Q: What surface does this binder cover? The target is a transthyretin-like family protein from Spiruromorpha, and the binder is an 86-residue minibinder.

Target: MDVCIREFTMLSYQLLLLLTISSFTYGFLGRKKNITVTGELNCGRNYYSNVKVELWEADTFDRDDKLNSTQTDKMGQFTVFGSTREIRNIEPYLKVHHFCKDGQHDVRCEITDRFDVPKQYQGKTYRLGLVDLSTPTKKRKTKCH

Starting binder: QLSVRQIRSELIEAMSLFRYIQQGPGEDDDQAFQEVQELVKRVYPALQQYSDDSQAVRELKELLEQTREQLLQDPEFREFVREIGF

Structure prediction before any mutation:
Amino acid sequence: MDVCIREFTMLSYQLLLLLTISSFTYGFLGRKKNITVTGELNCGRNYYSNVKVELWEADTFDRDDKLNSTQTDKMGQFTVFGSTREIRNIEPYLKVHHFCKDGQHDVRCEITDRFDVPKQYQGKTYRLGLVDLSTPTKKRKTKCH
Amino acid sequence: QLSVRQIRSELIEAMSLFRYIQQGPGEDDDQAFQEVQELVKRVYPALQQYSDDSQAVRELKELLEQTREQLLQDPEFREFVREIGF
């Protein structure tokens, strides 16, 4: 009786210790990371409304995940908020899908631009500011028909 | 004396050029670095002359502070930021 009770209580303490370690680790590693990005998009001198803006997160050892999506309003303004529970540091960025070619809307060419969000703005609001999508970039994906 | 409208335009240009530099090496990076520095030299003192009465001015000051924080992460701009007292 006493030997069985002691072994059962030792196993119970080990299980409780593992559960507490697991709970502590899960809470620490499962922290919620919030990201808000604001900005305004133009095509040349014109507000660029209804532009798809996607908020993504990158992980070096896993696939990128889309956190949220929005569209620009009548004045080309957007706010996109995303939240994730990642163990590792995340690398947030925007994907902007648009048709602004040479300052004009050209439906034949879909362009995807990427704007990185600096890591220090995790848990904060990153202000992209005003971006003219006709401005050249060093990295851009274009699909024309 | 720069107007608030001109300050906004020049700050936006500086931010655009800085993002361009950060996308990777380019042939025009030396010119772009110089142009960012010249724009910030004009924008920073000009914006300080305005009181925080206006929402537009407060938003520009926040955007300028965000720009300063990003410039400090770049070794070439870090010395410049300290040099001008920004």

A: It covers strands and loops near the target's C-terminus. Binder helix 1 lies against target Leu128, Leu130 and Lys138, helix 2 adds a salt bridge to that lysine, and helix 3 meets target Pro118, Tyr121, Tyr126 and Arg127. All structures and binding effects here come from computation, not measurement.

Q: Each trial changes the best binder so far, the baseline. Should I12L with Y20Q go into affinity maturation?

A: No; the pair is predicted to undermine binding severely. In helix 1, Ile12 rests on target Leu130, while Tyr20 lies against target Lys138 and hydrogen-bonds to it through its own backbone. The variant has no reliable pose. Losing the aromatic ring may matter, but so may reshaping position 12.

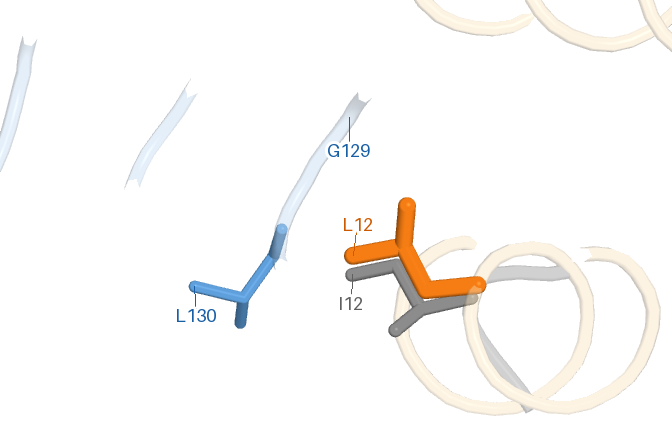
I12L overlaid on the baseline pose, with the old side chain gray, the new one orange, and target Gly129 and Leu130 blue. In every panel, a dashed line is a polar contact in that particular model; the description keeps to bonds found in a majority of the models.

Q: Is R19Y with P25E predicted to improve on the baseline?

A: No, it is a large step backward. Arg19 in helix 1 contacts target Leu128 and hydrogen-bonds to its backbone; loop residue Pro25 only grazes target Lys138. No dependable binding mode emerges, perhaps because tyrosine cannot reproduce arginine's bond, or because the loop loses proline's rigidity.

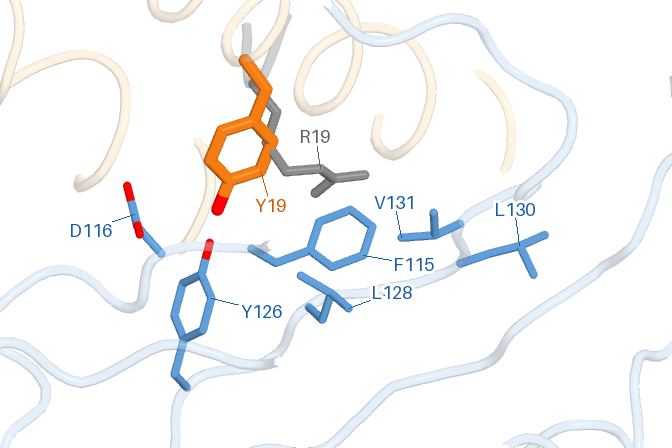
R19Y overlaid on the baseline pose, near target Phe115, Tyr126 and Leu128.

Q: Rate G26R with D29N: helps, hurts, or neutral?

A: Hurts badly, by prediction. Gly26 in the loop brushes target Lys138, and Asp29 in helix 2 forms the salt bridge to it. The variant cannot be placed with confidence. Removing the negative charge and adding a positive one nearby plausibly makes this site less welcoming to lysine.

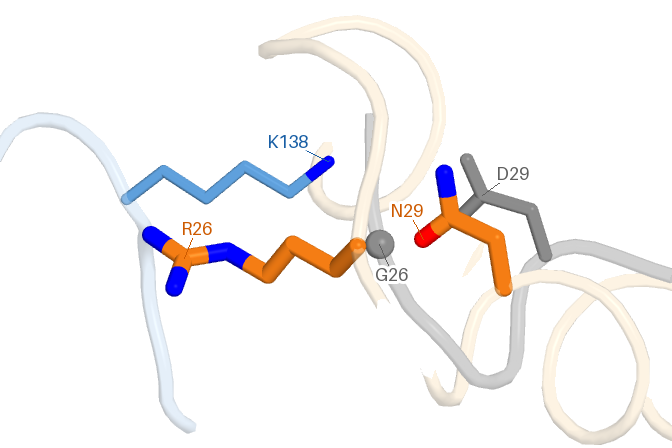
G26R and D29N beside target Lys138.

Q: Could R19K with P25S give the binder a tighter hold?

A: No, the predicted hold is far looser, and the pose is uncertain. Lysine keeps the charge of Arg19 but lacks its flat guanidinium group, which may suit the backbone of target Leu128. Serine could also slacken the binder's loop.

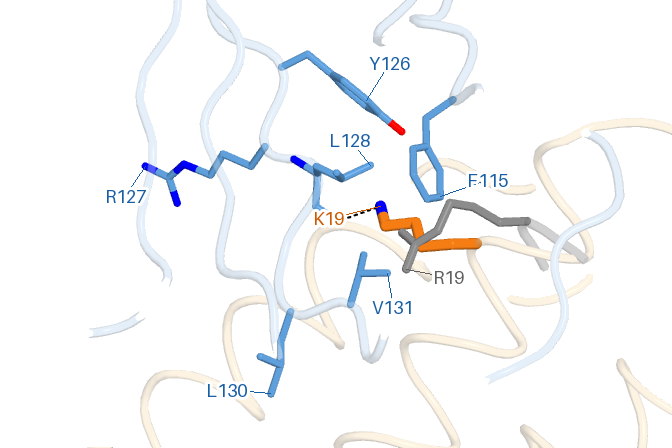
R19K among target Phe115, Tyr126 and Leu128.

Q: Should R19E, D29Q and Q70K be carried forward?

A: No; modelled binding falls sharply, with no trustworthy pose. The changes reverse the charge facing target Leu128, neutralize the partner of target Lys138, and replace Gln70 in helix 3, which touches target Pro118 and hydrogen-bonds to target Tyr126. Any of these could be responsible.

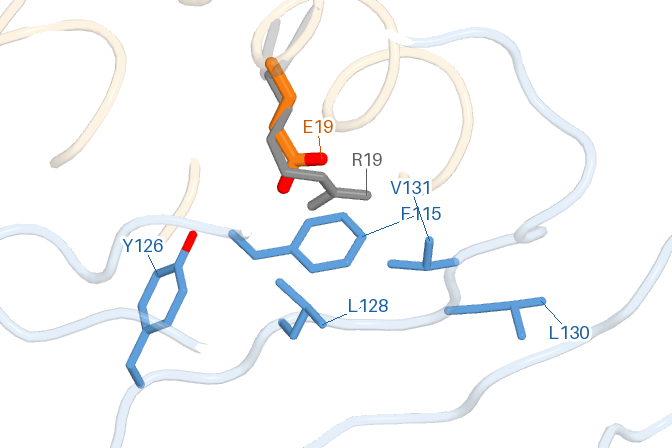
R19E overlaid on the baseline pose, near target Phe115 and Leu128.

Q: Is the Y20H, I21A and Q70M variant expected to be an improvement?

A: No, it is a major setback. Histidine offers target Lys138 a smaller ring than Tyr20, alanine trims a helix 1 residue that skims that lysine, and methionine is unlikely to keep the hydrogen bond from Gln70 to target Tyr126. Without a credible pose, these remain possible causes.

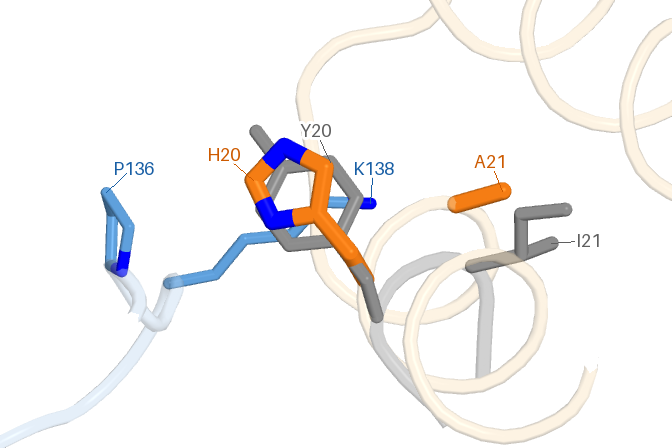
Y20H and I21A overlaid on the baseline pose, by target Pro136 and Lys138.

Q: Do Q23R, Q70N and Q73R help, hurt, or make no difference?

A: They hurt predicted binding greatly. Gln23 in helix 1 lies against target Lys138 and bonds to its backbone. In helix 3, Gln70 bonds to target Tyr126, and Gln73 just reaches target Gln120. The new contacts are unresolved, but arginine at 23 might repel the lysine, and asparagine might fall short of the tyrosine.

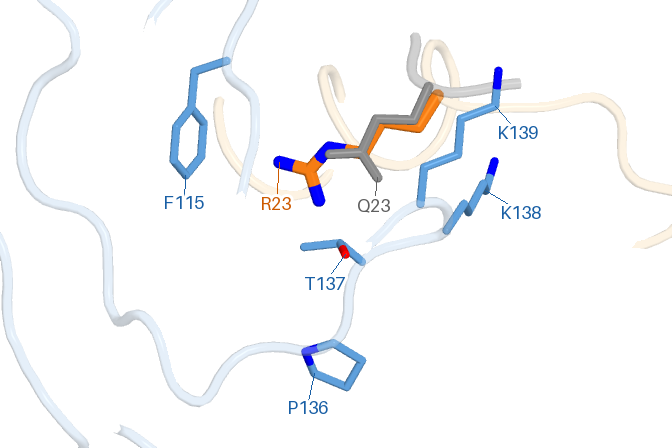
Q23R overlaid on the baseline pose, near target Thr137, Lys138 and Lys139.

Q: Could P25H with D29Q tighten the grip?

A: No, the computed grip is much weaker, with no settled placement. Pro25 hardly meets the target, while Asp29 pairs with target Lys138, a salt bridge glutamine cannot make. That again points toward the charge, although losing the proline may contribute.

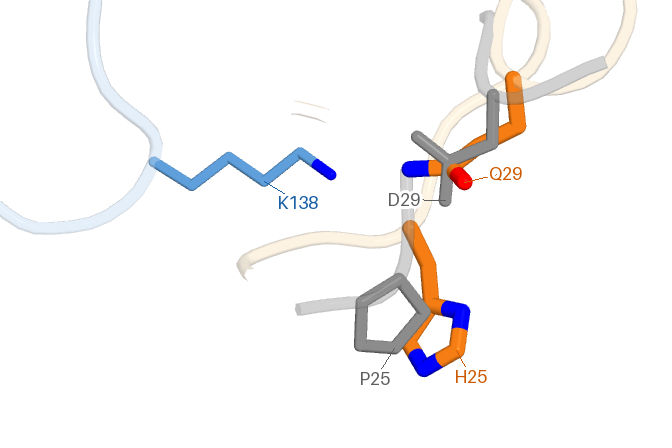
P25H and D29Q overlaid on the baseline pose, beside target Lys138.

Q: Do E13R and Q23E belong in affinity maturation?

A: Yes; they are predicted to boost binding greatly, and both enter the baseline. In helix 1, Glu13 has no steady contact, whereas Arg13 lightly touches target Asp132, Ser134 and Thr135. Glu23 keeps glutamine's contacts with target Lys138 and adds packing against target Thr137. Both new charges plausibly complement their surroundings, though neither is tested alone.

The pose also shifts. Binder Ser9 meets target Arg45, and binder Ile12 reaches target Val131 and Asp132, while helix 3 loses the Glu62 salt bridge to target Arg127 and the Gln66 contacts with target Tyr121.

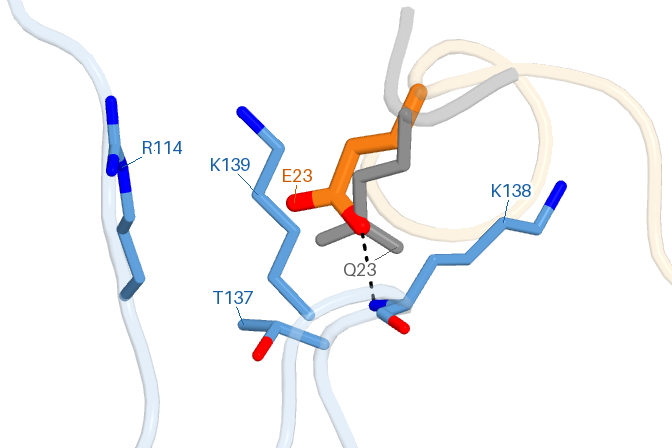
Q23E with target Arg114, Thr137, Lys138 and Lys139.

Q: Are S16R, E23D and G26S predicted to improve on this new baseline?

A: No, they are a long step backward. Ser16 in helix 1 bonds to the backbone of target Asp132 and sits against target Thr135, where arginine may be too bulky. Aspartate keeps the charge of Glu23 with less reach toward target Lys138, and serine may restrict the loop at Gly26. No reliable pose distinguishes these explanations.

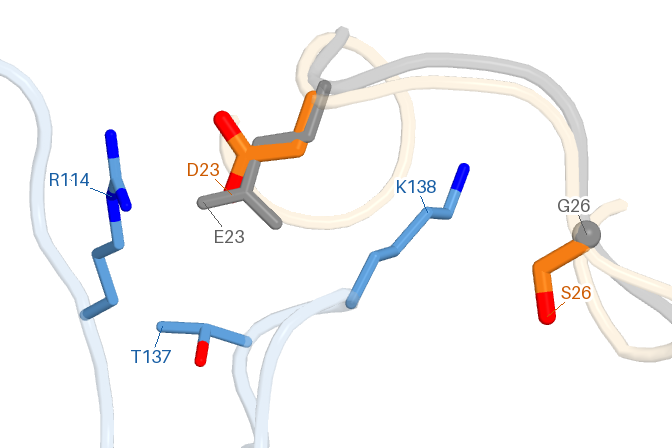
E23D and G26S overlaid on the baseline pose, near target Arg114, Thr137 and Lys138.

Q: How does I12L with D29E rate: helpful, harmful, or neutral?

A: Very harmful in the prediction, which finds no convincing pose. Ile12 now fits against target Leu130, Val131 and Asp132, and Asp29 still pairs with target Lys138. Both changes preserve chemical character, suggesting that branching or length matters at one position or both.

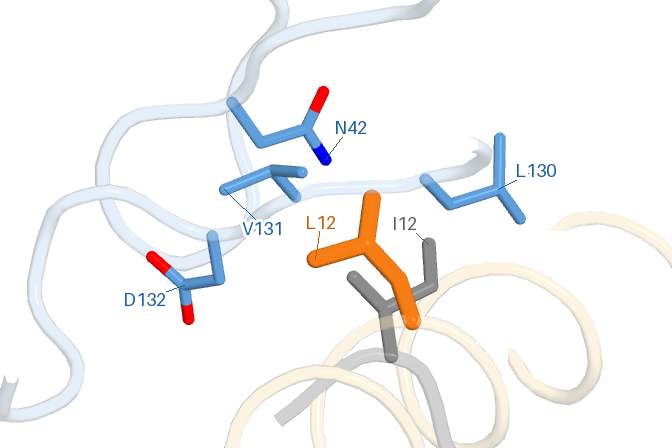
I12L with target Asn42, Leu130, Val131 and Asp132.

Q: Could S9T with P25V make the binder hold on more tightly?

A: No, the modelled hold is looser. Thr9 in helix 1 rests on target Arg45 as serine does, and Val25 grazes target Lys138 as proline does. The contacts do not explain the decline.

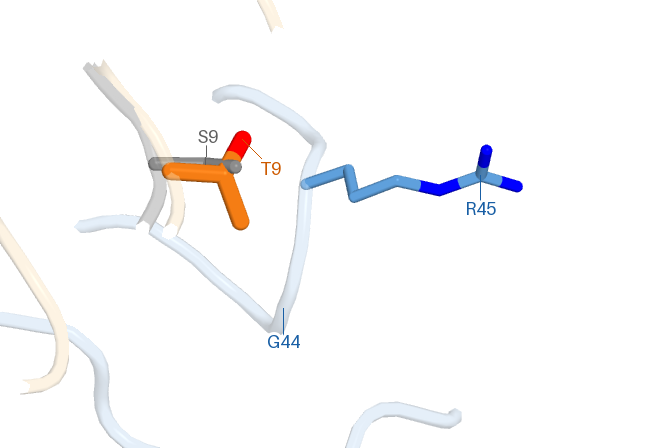
S9T beside target Gly44 and Arg45.

Q: Should R19Q with I21S be kept?

A: No; expected binding drops steeply, and the placement becomes doubtful. Baseline Arg19 lies on target Phe115 and bonds to the backbone of target Leu128; shorter, neutral glutamine may not manage both. Ile21 scarcely touches target Lys138, but serine there could weaken the helix.

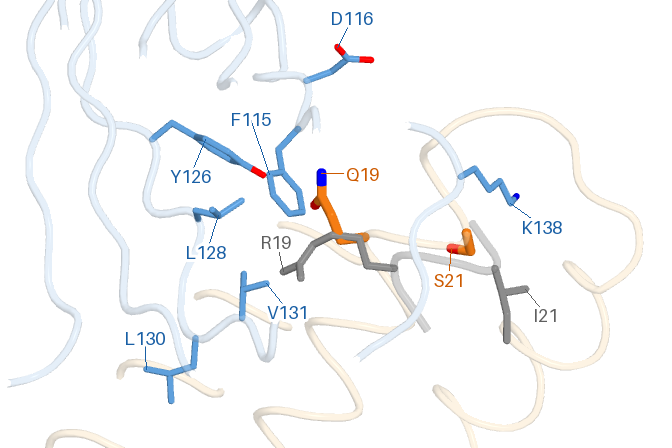
R19Q and I21S with target Phe115, Leu128 and Lys138.

Q: Is R19Q with E23Y a predicted improvement?

A: No, it is far worse and lacks a dependable pose. Besides risking the same Arg19 contacts, it puts a bulky neutral ring where Glu23 fits against target Thr137 and Lys138. R19Q is common to this loss and the preceding one, which makes it suspect without isolating it.

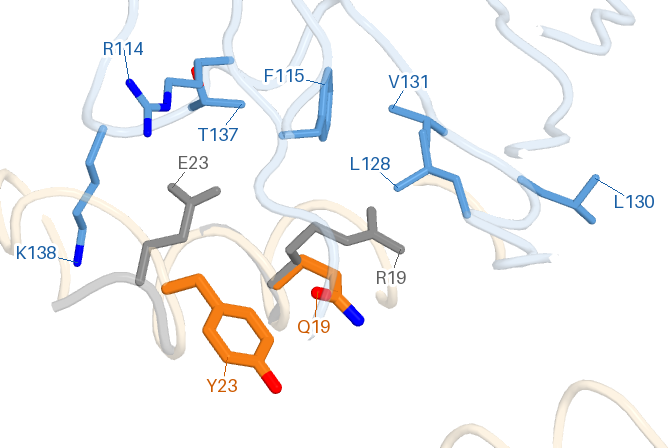
E23Y and R19Q overlaid on the baseline pose, near target Phe115, Leu128, Thr137 and Lys138.

Q: Rate Q6L with I12A: helps, hurts, or neutral?

A: Helps, according to the prediction, so both join the baseline. In helix 1, Leu6 packs against target Arg45, which glutamine only brushes. Ala12 keeps contact with target Leu130 but gives up target Val131 and Asp132. Meanwhile binder Arg5 gains target Tyr47, and binder Arg8 and Leu11 gain target Leu130. A smaller residue at 12 may let the helix settle closer, which leucine would not allow, though Leu6 may share the credit.

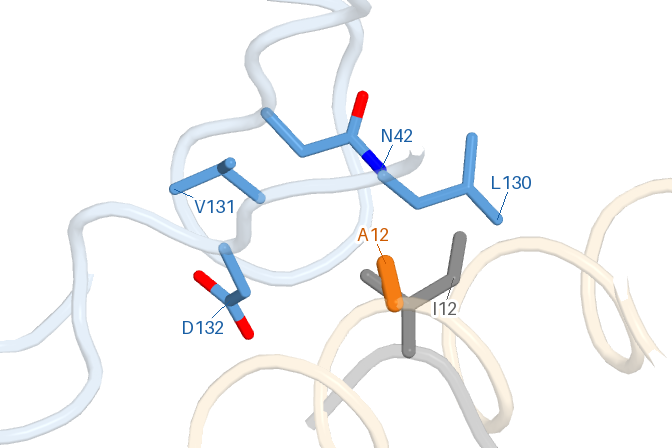
I12A with target Asn42, Leu130, Val131 and Asp132.

Q: Could L11W with S16Y strengthen the hold?

A: No, the predicted hold weakens. In helix 1, Trp11 loses leucine's contact with target Leu130. Tyr16 still touches target Thr135, but trades serine's bond to the target Asp132 backbone for packing and a backbone bond at target Pro136. The binder shifts: its Glu62 and Leu63 engage target Arg127, while its Arg5, Leu6 and Arg8 lose their new packing. The larger rings may be levering the start of helix 1 away.

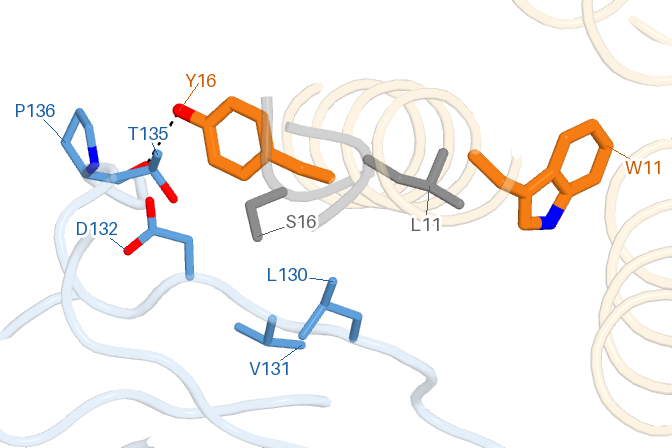
S16Y and L11W with target Leu130, Asp132, Thr135 and Pro136.

Q: Should M15R, E59R and L63N go into affinity maturation?

A: Yes; they improve computed binding and become part of the baseline. Arg15 in helix 1 retains methionine's packing on target Leu130 and adds hydrogen bonds to the backbone of target Leu128 and Leu130. In helix 3, Glu59 has no steady partner, but Arg59 forms a salt bridge with target Glu40. Asn63 touches target Leu130 as leucine does, while also bonding to its backbone and to target Glu40.

Elsewhere, binder Arg5 swaps packing on target Tyr47 for a bond to target Asn46, and binder Arg8 engages target Asn42 and Tyr47. Binder Leu6 and Arg13 lose packing on target Arg45 and Thr135, respectively. The gain plausibly comes from satisfying polar groups around a hydrophobic patch, but it belongs to the changes as a set.

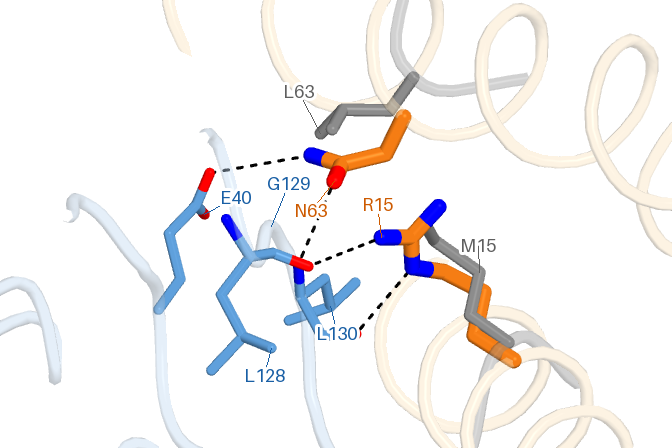
M15R and L63N with target Glu40, Leu128, Gly129 and Leu130.

Q: Is Y20E with E62K expected to beat that baseline?

A: No, it falls far behind, with no clear binding mode. Tyr20 spreads across target Pro136, Thr137 and Lys138, a surface glutamate probably cannot cover despite its complementary charge. Glu62 in helix 3 only skims target Arg127, but lysine there could introduce repulsion.

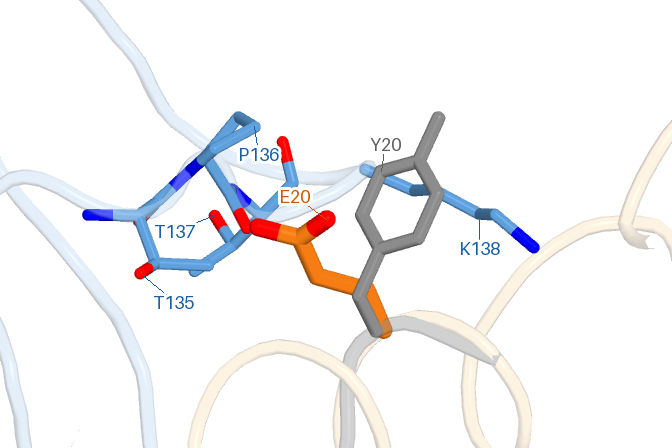
Y20E overlaid on the baseline pose, beside target Pro136, Thr137 and Lys138.

Q: Does L11W with S16R help, hurt, or leave binding alone?

A: It hurts severely in the model, and the variant cannot be positioned reliably. Leu11 rests on target Leu130, and Ser16 bonds to the backbone of target Asp132. Crowding would fit every trial that enlarges these positions, though neither is ever changed alone.

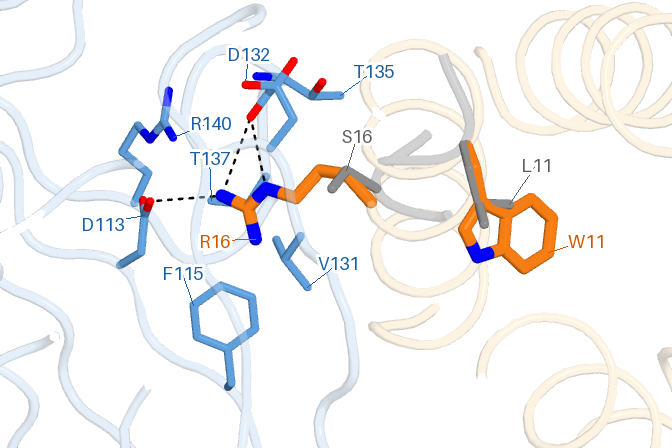
S16R and L11W with target Phe115, Val131, Asp132 and Thr135.

Q: Which design is best overall?

A: The one carrying Q6L, I12A, E13R, M15R, Q23E, E59R and L63N. It is predicted to bind far better than the start, and its modelled interface is a confident one.

Final binder: QLSVRLIRSELARARSLFRYIQEGPGEDDDQAFQEVQELVKRVYPALQQYSDDSQAVRRLKENLEQTREQLLQDPEFREFVREIGF

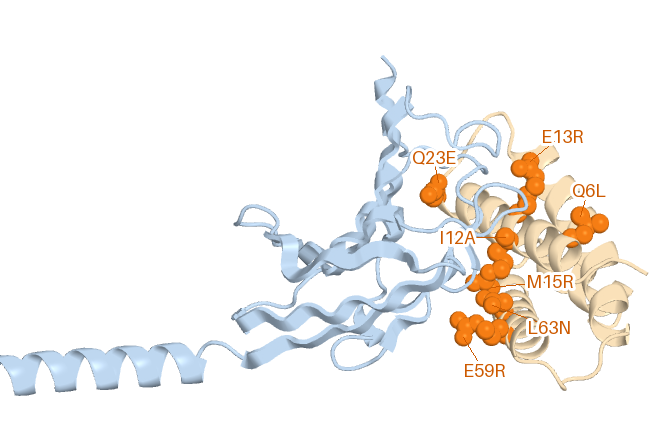
The final complex, with the target pale blue, the binder pale orange and side chains that differ from the start as orange spheres.

Q: What does this target want from a binder?

A: The predictions favor an interface carried mainly by helix 1. Around target Leu130, they favor leucine at binder position 11, a small alanine at 12, and side chains that both pack and bond to the target backbone: Arg15 and, from helix 3, Asn63. Binder Arg8 and Arg59 supply positive charge for target Glu40, binder Arg5 bonds to target Arg45 and Asn46, and the binder's compact Ser16 bonds to the backbone of target Asp132.

Farther along, they favor arginine at 19 against target Phe115, an aromatic tyrosine at 20 over the target loop from Pro136 to Lys138, and the binder's acidic Glu23 and Asp29 around that lysine.

They disfavor variants with bulk at 11 or 16, leucine at 12, replacements for Arg19 or Tyr20, a neutralized or resized acid at 23 or 29, or an altered loop at Pro25 and Gly26. Since every trial combines changes, these preferences are inferences, but even conservative swaps appear among the largest predicted losses.